The binder covered one face of a β-sheet in a GCN5-related N-acetyl-transferase from Algoriphagus, along with parts of the adjoining helices and loops. This surface presented a cluster of tyrosine and phenylalanine rings, bordered by lysine and arginine side chains. The binder was a 120-residue nanobody. All structures and outcomes described here came from computational prediction, and none was measured.

Target sequence: MFYDLLYRPRKSRFEIEVEDHVYAYIYFRKNEDRFELFFTFVPEEFRGKGIGEDLVLKTLDFIKKSGWQEIATCPFILAIKSKVARSHPRRSNRQFQSV

Starting nanobody sequence: QVQLQESGGGLVQPGGSLRLSCAASGLISSDYITSWYRQAPGKERELVATTDSINGVTQYADSVKGRFTISRDNAKNTVSLQMNSLKPEDTAVYYCNLFEDGEDGTDWYWGQGTQVTVSS

A model of the two together, with the target as the first chain:
């Protein structure tokens, strides 16, 4: 399913509308040119379907393309960043392939 | 405007328990997120546990999962952190933080901190 990312600066969050008037979102604290991503919510009926990961990845991509920095303190976001790093290592060698 | 009153810190032996409390006053919104952060000497501040007022979501740092429990008492506008099976590495100043999503925008509030020391 494809969702458009919405940037809501007055609400300090990024969101996607998963159903009419139903949102999954990431709250941030913005400081200088940096976003601290500290809280992620996915409505209960939409959990376990990859929606949270999609929201996180779109948010990180938006921040990167806007030239801003991000710092994740939310455990869910940290877990996703770690998962993505393992799937696309910046440098591959025989050691990474054997594990 | 919003004021946070922390309590419950102290000295405890390894394996012991403490319960921290954070009472909030002056809230103008029903939509807010309460977090516990901690900072040990010479280390960066880290997020420990979070809960929100609307959906009852809880989130925990990996280092405290299964040992710490965050809970809310809506009648008292109080968030508590039950800390069980405490370890020396849990020693830190613990800070209550509240993020309020109000009609005029968003704001952050910090408590003054409470010391937790886990030592034999």
């Amino acid at each position: 399913m494809f969702y458009d990312l919405l940037y809501r600066p007055r609400k300090s969050r990024f969101e996607i509308e998963v159903e009419d008037h139903v949102y999954a979102y990431i709250y941030f604290r913005k400081n200088e040119d940096r976003f601290e991503l500290f809280f992620t919510f996915v409505p209960e009926e939409f959990r376990g379907k990859g929606i949270g990961e999609d929201l996180v990845l779109k948010t990180l991509d938006f921040i990167k393309k806007s030239g801003w920095q991000e710092i994740a303190t939310c455990p869910f976001i940290l877990a996703i960043k770690s998962k993505v790093a393992r799937s696309h290592p910046r440098r591959s060698n025989r050691q990474f392939q054997s594990v | 405007q919003v004021q946070l009153q922390e309590s419950g810190g102290g000295l405890v032996q390894p394996g012991g328990s403490l319960r921290l409390s954070c009472a909030a006053s002056g809230l103008i919104s029903s939509d807010y997120i309460t977090s516990w952060y901690r900072q040990a000497p010479g280390k960066e501040r880290e997020l420990v546990a979070t809960t929100d007022s609307i959906n009852g979501v809880t989130q925990y740092a990996d280092s405290v999962k299964g040992r710490f429990t965050i809970s809310r008492d809506n009648a008292k506008n109080t968030v508590s952190l039950q800390m069980n099976s405490l370890k020396p590495e849990d020693t830190a100043v613990y800070y209550c933080n509240l993020f309020e999503d109000g009609e005029d925008g968003t704001d952050w509030y910090w408590g003054q901190g409470t010391q937790v020391t886990v030592s034999s």

Residues were numbered sequentially along each chain, without an antibody numbering scheme. Each mutant carried one substitution and was compared with the parent sequence, meaning the best design up to that point.

## Val57Thr

Val57Thr, in CDR2, ranked far worse than the parent sequence. The valine had rested against the target's Phe39 and Phe41, whereas the mutant could not be placed reliably on the target. Threonine has nearly the same shape but exchanges a methyl group for a hydroxyl, so polarity beside these rings was the likely problem.

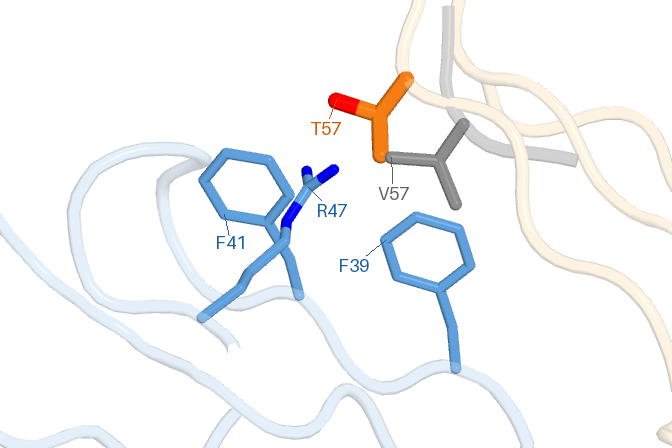
Val57Thr near the target's Phe39, Phe41 and Arg47, with the old side chain in gray, the new one in orange and target residues in blue. Dashes in these pictures mark polar contacts in a single prediction; a bond that most other predictions lack is treated as absent in the text.

## Asp52Gly

The predicted effect of Asp52Gly, also in CDR2, was neutral, and the parent sequence was retained. The aspartate had lain against the target's Phe39, which glycine only grazed. That contact apparently contributed little, as might be expected of a carboxylate beside a hydrophobic ring.

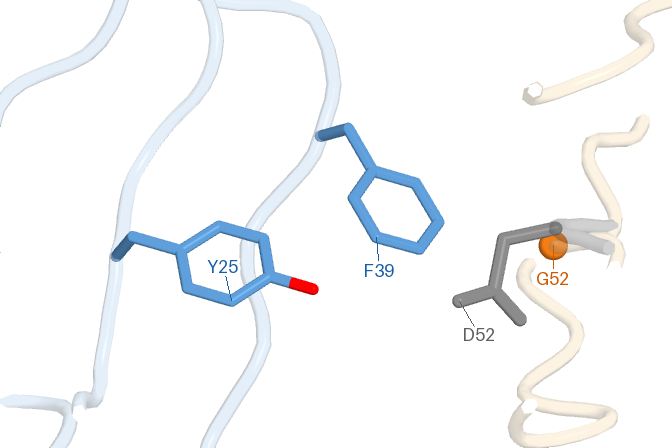
Asp52Gly with the target's Tyr25 and Phe39.

## Gln59Trp

Gln59Trp had a strongly negative predicted effect. This CDR2 glutamine had contacted the target's Phe39 and Pro75 and formed a hydrogen bond to the backbone of Thr40. No dependable complex was obtained with tryptophan, whose large, rigid ring probably could not reproduce that bond in the space available.

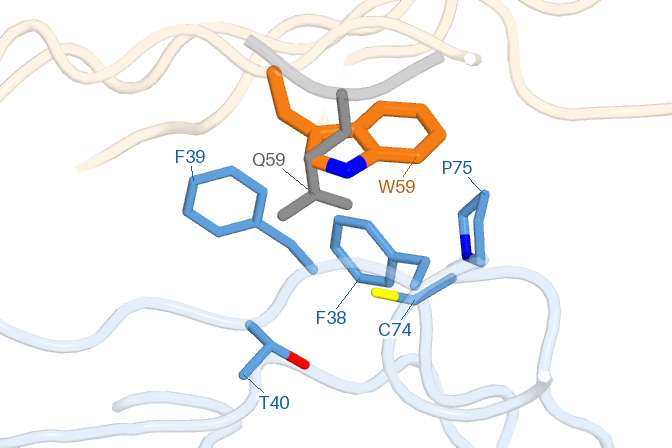
Gln59Trp with the target's Phe38, Phe39, Thr40, Cys74 and Pro75.

## Ile33Ala

In CDR1, Ile33Ala ranked much worse. Isoleucine had nestled among the target's Tyr27, Phe38 and Phe39, but with alanine the binding arrangement became uncertain. A lone methyl group was presumably too small to fill this aromatic hollow.

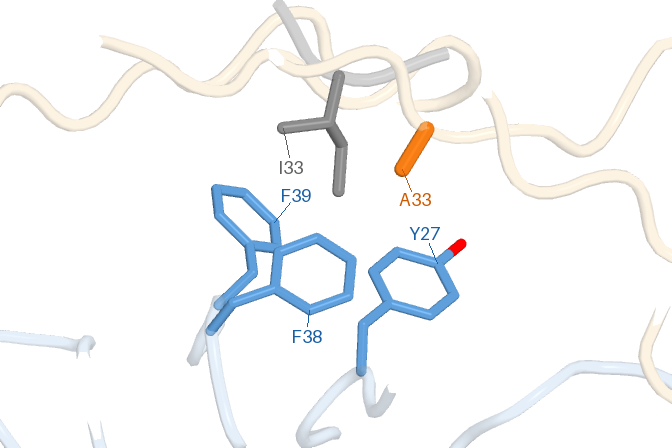
Ile33Ala with the target's Tyr27, Phe38 and Phe39.

## Phe99Ile

A large negative effect was predicted for Phe99Ile, in CDR3. The phenylalanine ring had lain against the target's Ser12, Tyr27 and Phe38, and the mutant had no well-defined position on the target. Since isoleucine is also hydrophobic, the site seemed to depend on the ring's particular shape and size.

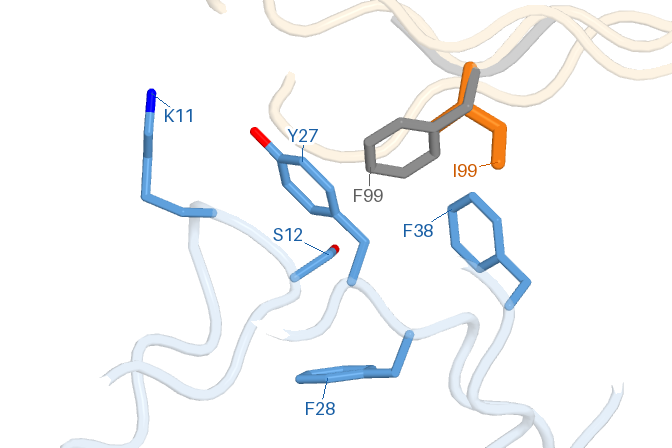
Phe99Ile, overlaid on the parent's pose, with the target's Lys11, Ser12, Tyr27, Phe28 and Phe38.

## Asp52Glu

Asp52Glu ranked far below the parent sequence. Aspartate had touched the target's Phe39, while glutamate left the complex poorly determined. Because removing this side chain had been tolerated, the likelier fault lay in what was added: a longer side chain that may have crowded the aromatic surface with its charge.

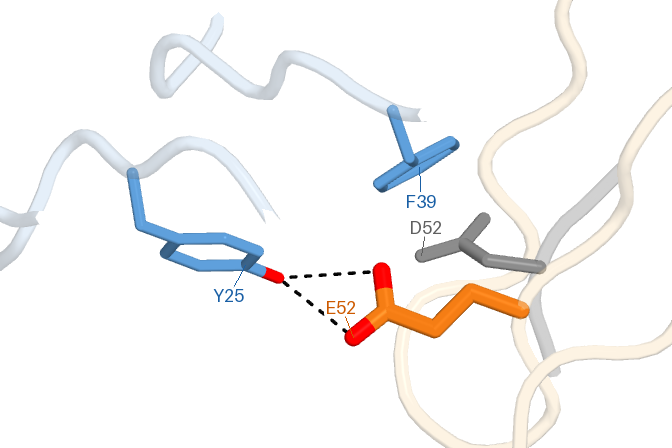
Asp52Glu with the target's Tyr25 and Phe39.

## Gly105Phe

Gly105Phe, in CDR3, left the ranking essentially unchanged and was not adopted. Glycine and phenylalanine alike made only glancing contact with the target's Arg10. The added ring evidently found little to engage at this edge of the interface.

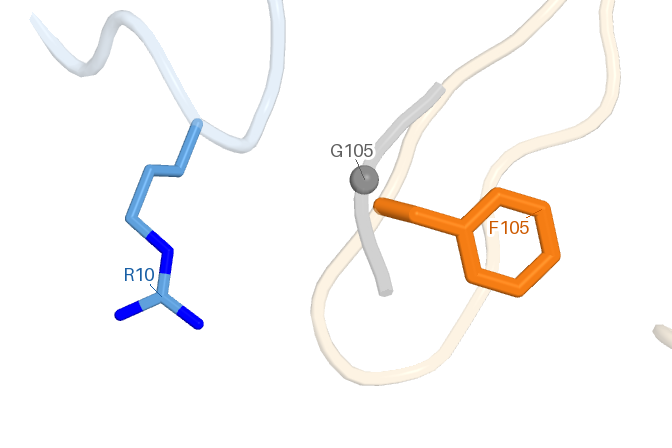
Gly105Phe with the target's Arg10.

## Asp101Tyr

For Asp101Tyr, the predicted effect was negative. This CDR3 aspartate had formed a salt bridge with the target's Lys11, and had both rested against Tyr27 and hydrogen-bonded to it. The mutant's placement was unreliable. Tyrosine can form hydrogen bonds but is bulky and uncharged, which suggested that a compact acid suited this site better.

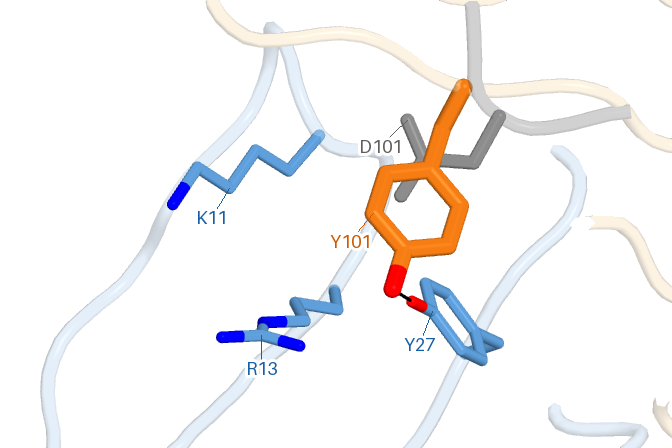
Asp101Tyr with the target's Lys11, Arg13 and Tyr27.

## Asn55Gly

Asn55Gly, in CDR2, ranked worse. Asparagine had hydrogen-bonded to the target's Tyr25 and leaned against Phe41, and no trustworthy complex emerged for the mutant. Glycine has no side chain to supply either interaction, and it may also have made the loop more flexible.

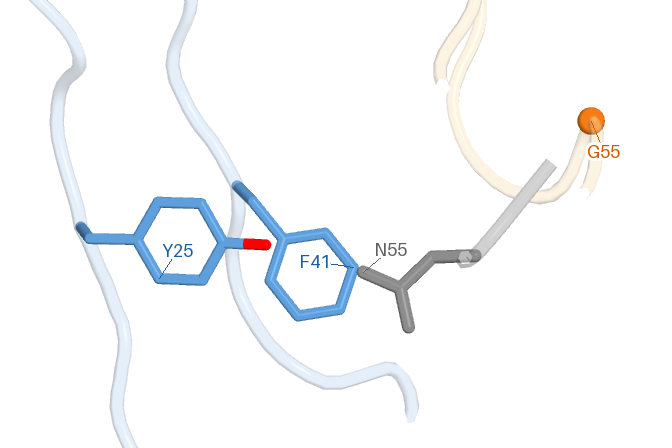
Asn55Gly, overlaid on the parent's pose, with the target's Tyr25 and Phe41.

## Asn55His

Asn55His ranked far better and became the parent sequence. Like asparagine, histidine formed a hydrogen bond to the target's Tyr25 and contacted Phe41. The partners were the same, so they did not by themselves explain the gain. Plausibly, the imidazole ring offered Phe41 a broader, flatter surface while retaining a nitrogen for the hydrogen bond.

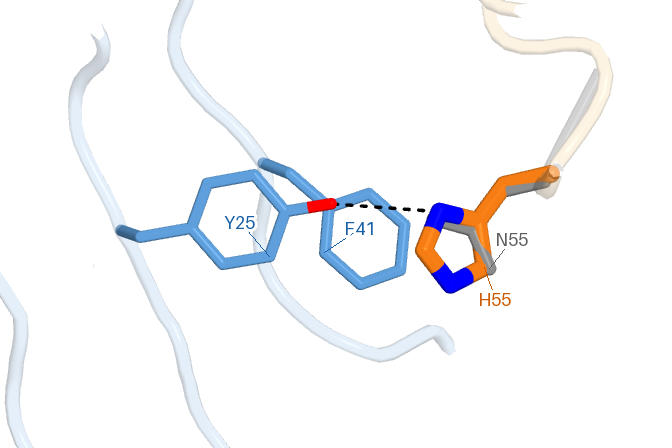
Asn55His with the target's Tyr25 and Phe41.

## Ile33Val

The predicted effect of Ile33Val was positive, and it was carried forward alongside His55. Valine kept isoleucine's contacts with the target's Tyr27, Phe38 and Phe39, although the binder's Trp108 lost contact with Phe38. Nothing in these contacts clearly accounted for the improvement. Valine may have fitted the hollow more comfortably while retaining the branched bulk that alanine lacked.

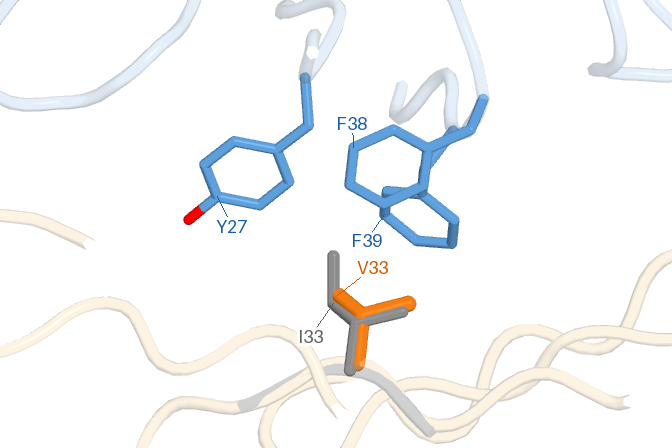
Ile33Val with the target's Tyr27, Phe38 and Phe39.

## Val33Ser

Val33Ser ranked far worse than the new parent sequence. Valine had been seated among the target's Tyr27, Phe38 and Phe39, whereas serine yielded no convincing complex. Serine is both small and polar, and together with the alanine result this pointed to a need for sufficient hydrophobic volume here.

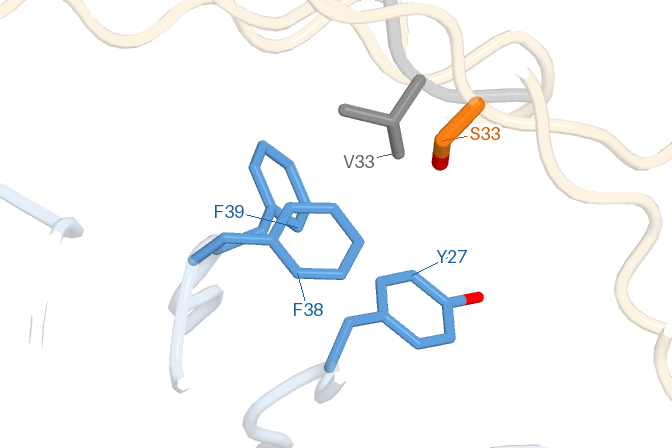
Val33Ser with the target's Tyr27, Phe38 and Phe39.

## Phe99Val

With Phe99Val, the predicted effect was strongly negative. The ring that had met the target's Ser12, Tyr27 and Phe38 was removed, and the binder's position became uncertain. As with isoleucine, a branched aliphatic group appeared to lack the reach and flat face needed to span these residues.

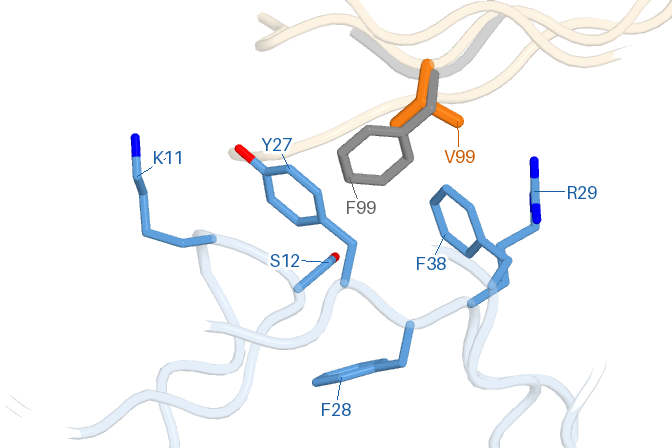
Phe99Val, overlaid on the parent's pose, with the target's Lys11, Ser12, Tyr27, Phe28, Arg29 and Phe38.

## Gly105Thr

Gly105Thr ranked worse. Threonine, like glycine, merely brushed the target's Arg10, and the binder's Gly102 even gained a backbone hydrogen bond to Lys11. The contacts therefore did not explain the decline. Size alone was an unlikely cause, since phenylalanine had been tolerated in an earlier parent sequence, but threonine's β-branching may have constrained the loop.

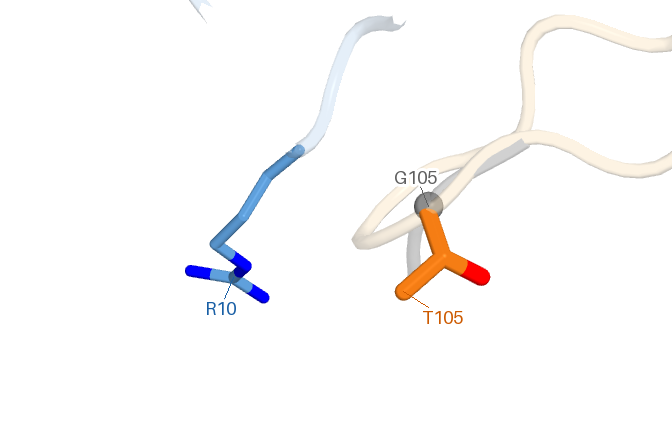
Gly105Thr with the target's Arg10.

## Thr106Val

The CDR3 substitution Thr106Val had a large negative predicted effect. Valine preserved threonine's contacts with the target's Lys11 and Ser12 but lost the hydrogen bond to Ser12. Because the two side chains are nearly identical in shape, the hydroxyl was probably what mattered. Comparison with Val57Thr was instructive: each direction of this exchange was unfavorable, with the hydroxyl suited to a polar partner and the methyl group to aromatic ones.

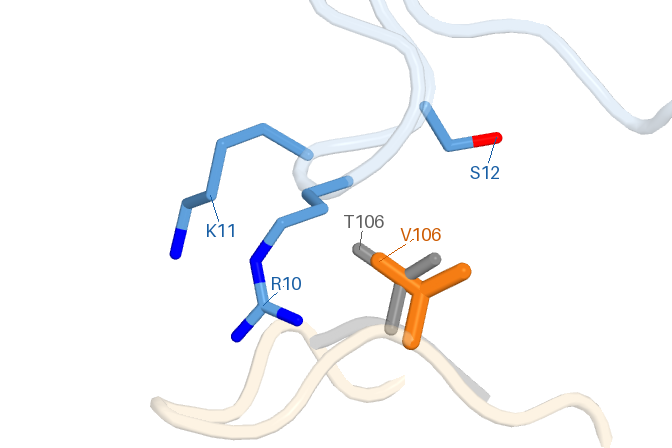
Thr106Val with the target's Arg10, Lys11 and Ser12.

## Phe99Trp

Phe99Trp ranked much worse than the parent sequence. Phenylalanine had fitted against the target's Ser12, Tyr27 and Phe38, but the tryptophan mutant could not be positioned with any certainty. Aromatic character was thus insufficient. The indole was probably too large for a site that isoleucine and valine had seemed unable to fill.

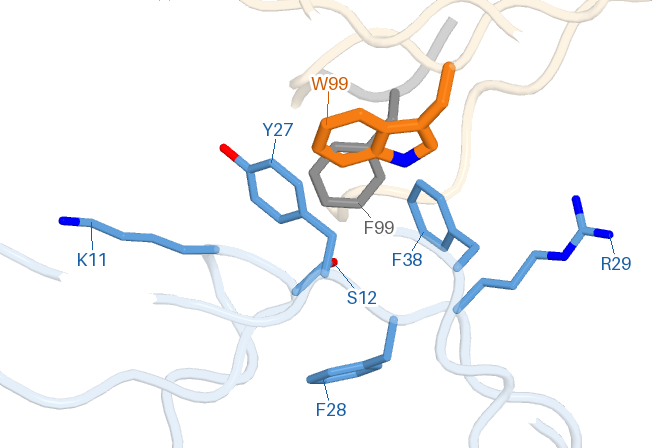
Phe99Trp with the target's Lys11, Ser12, Tyr27, Phe28, Arg29 and Phe38.

## Trp108Asp

Trp108Asp, in CDR3, ranked better and joined Val33 and His55 in the parent sequence. Tryptophan had lain against the target's Arg29, having already lost its contact with Phe38. Aspartate formed a salt bridge with Arg29, and the binder's framework residue Trp110 now rested against that arginine. The gain plausibly arose because Arg29 acquired a complementary charge while still having an aromatic neighbor.

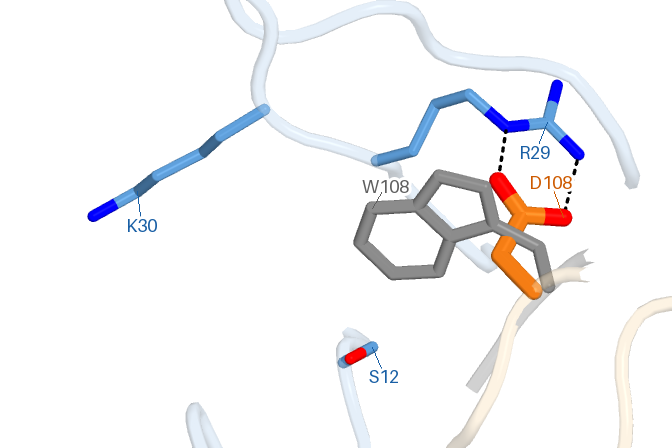
Trp108Asp with the target's Ser12, Arg29 and Lys30.

## Val57Leu

Val57Leu made no appreciable difference to the ranking, so valine was kept. Leucine maintained contact with the target's Phe41 but not with Phe39. Set against the threonine result, this suggested that position 57 depended more on nonpolar character than on exact shape.

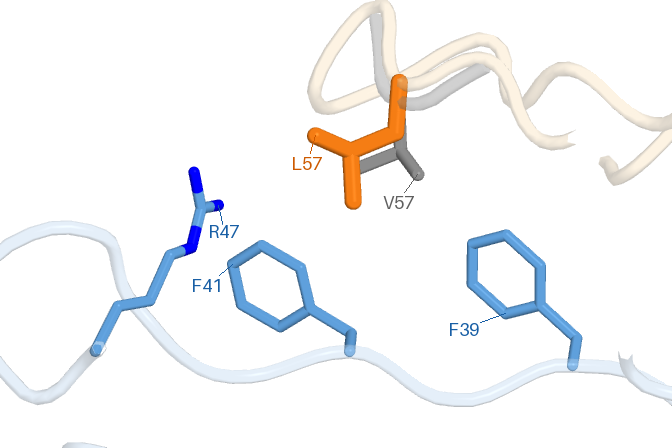
Val57Leu with the target's Phe39, Phe41 and Arg47.

## His55Met

The predicted effect of His55Met was markedly negative. Methionine still touched the target's Phe41 but lost the hydrogen bond to Tyr25. Elsewhere, the binder's Val33 lost contact with Phe38 and its Val57 with Phe39, and a new salt bridge between its Arg45 and the target's Glu36 did not compensate. The bond to Tyr25, shared by asparagine and histidine, may have helped seat the binder on the aromatic cluster.

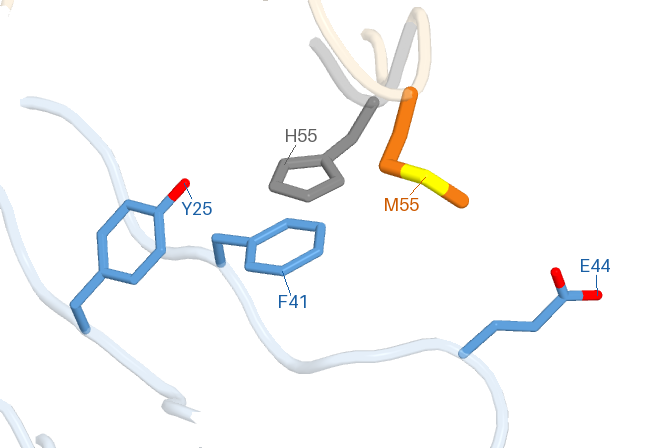
His55Met with the target's Tyr25, Phe41 and Glu44.

## The resulting design and the preferences of the target

The best design combined Ile33Val, Asn55His and Trp108Asp. It ranked far better than the starting nanobody, and its interface was predicted with confidence.

Final nanobody sequence: QVQLQESGGGLVQPGGSLRLSCAASGLISSDYVTSWYRQAPGKERELVATTDSIHGVTQYADSVKGRFTISRDNAKNTVSLQMNSLKPEDTAVYYCNLFEDGEDGTDDYWGQGTQVTVSS

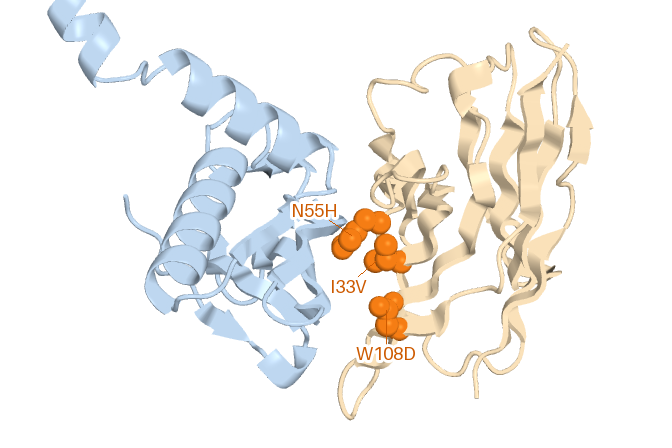
The whole final complex, with the target in pale blue, the binder in pale orange and the side chains that differ from the start as orange spheres.

On the target's aromatic cluster, the predictions favored closely fitted hydrophobic side chains. Binder position 33 did best with valine against Tyr27, Phe38 and Phe39, and position 99 with phenylalanine against Ser12, Tyr27 and Phe38. Position 57 accepted valine or leucine beside Phe41.

Around this core, they favored specific polar partners from the binder: His55 for the target's Tyr25, Gln59 for the backbone of Thr40, and Thr106 for Ser12. The basic residues were best met by acids, with Asp101 pairing with Lys11 and Asp108 with Arg29. In the final model, the binder's Tyr37 and Asn97 also hydrogen-bonded to Arg29, although neither position was varied.

The predictions argued against small or polar residues at position 33, threonine at 57, and aliphatic or larger rings' worth of bulk in place of Phe99. They also disfavored removing the hydrogen-bonding groups at 55 and 106, or placing bulky aromatics at 59 and 101. Positions 52 and 105 offered no gain among the substitutions tried, and glutamate at the former and threonine at the latter were best avoided.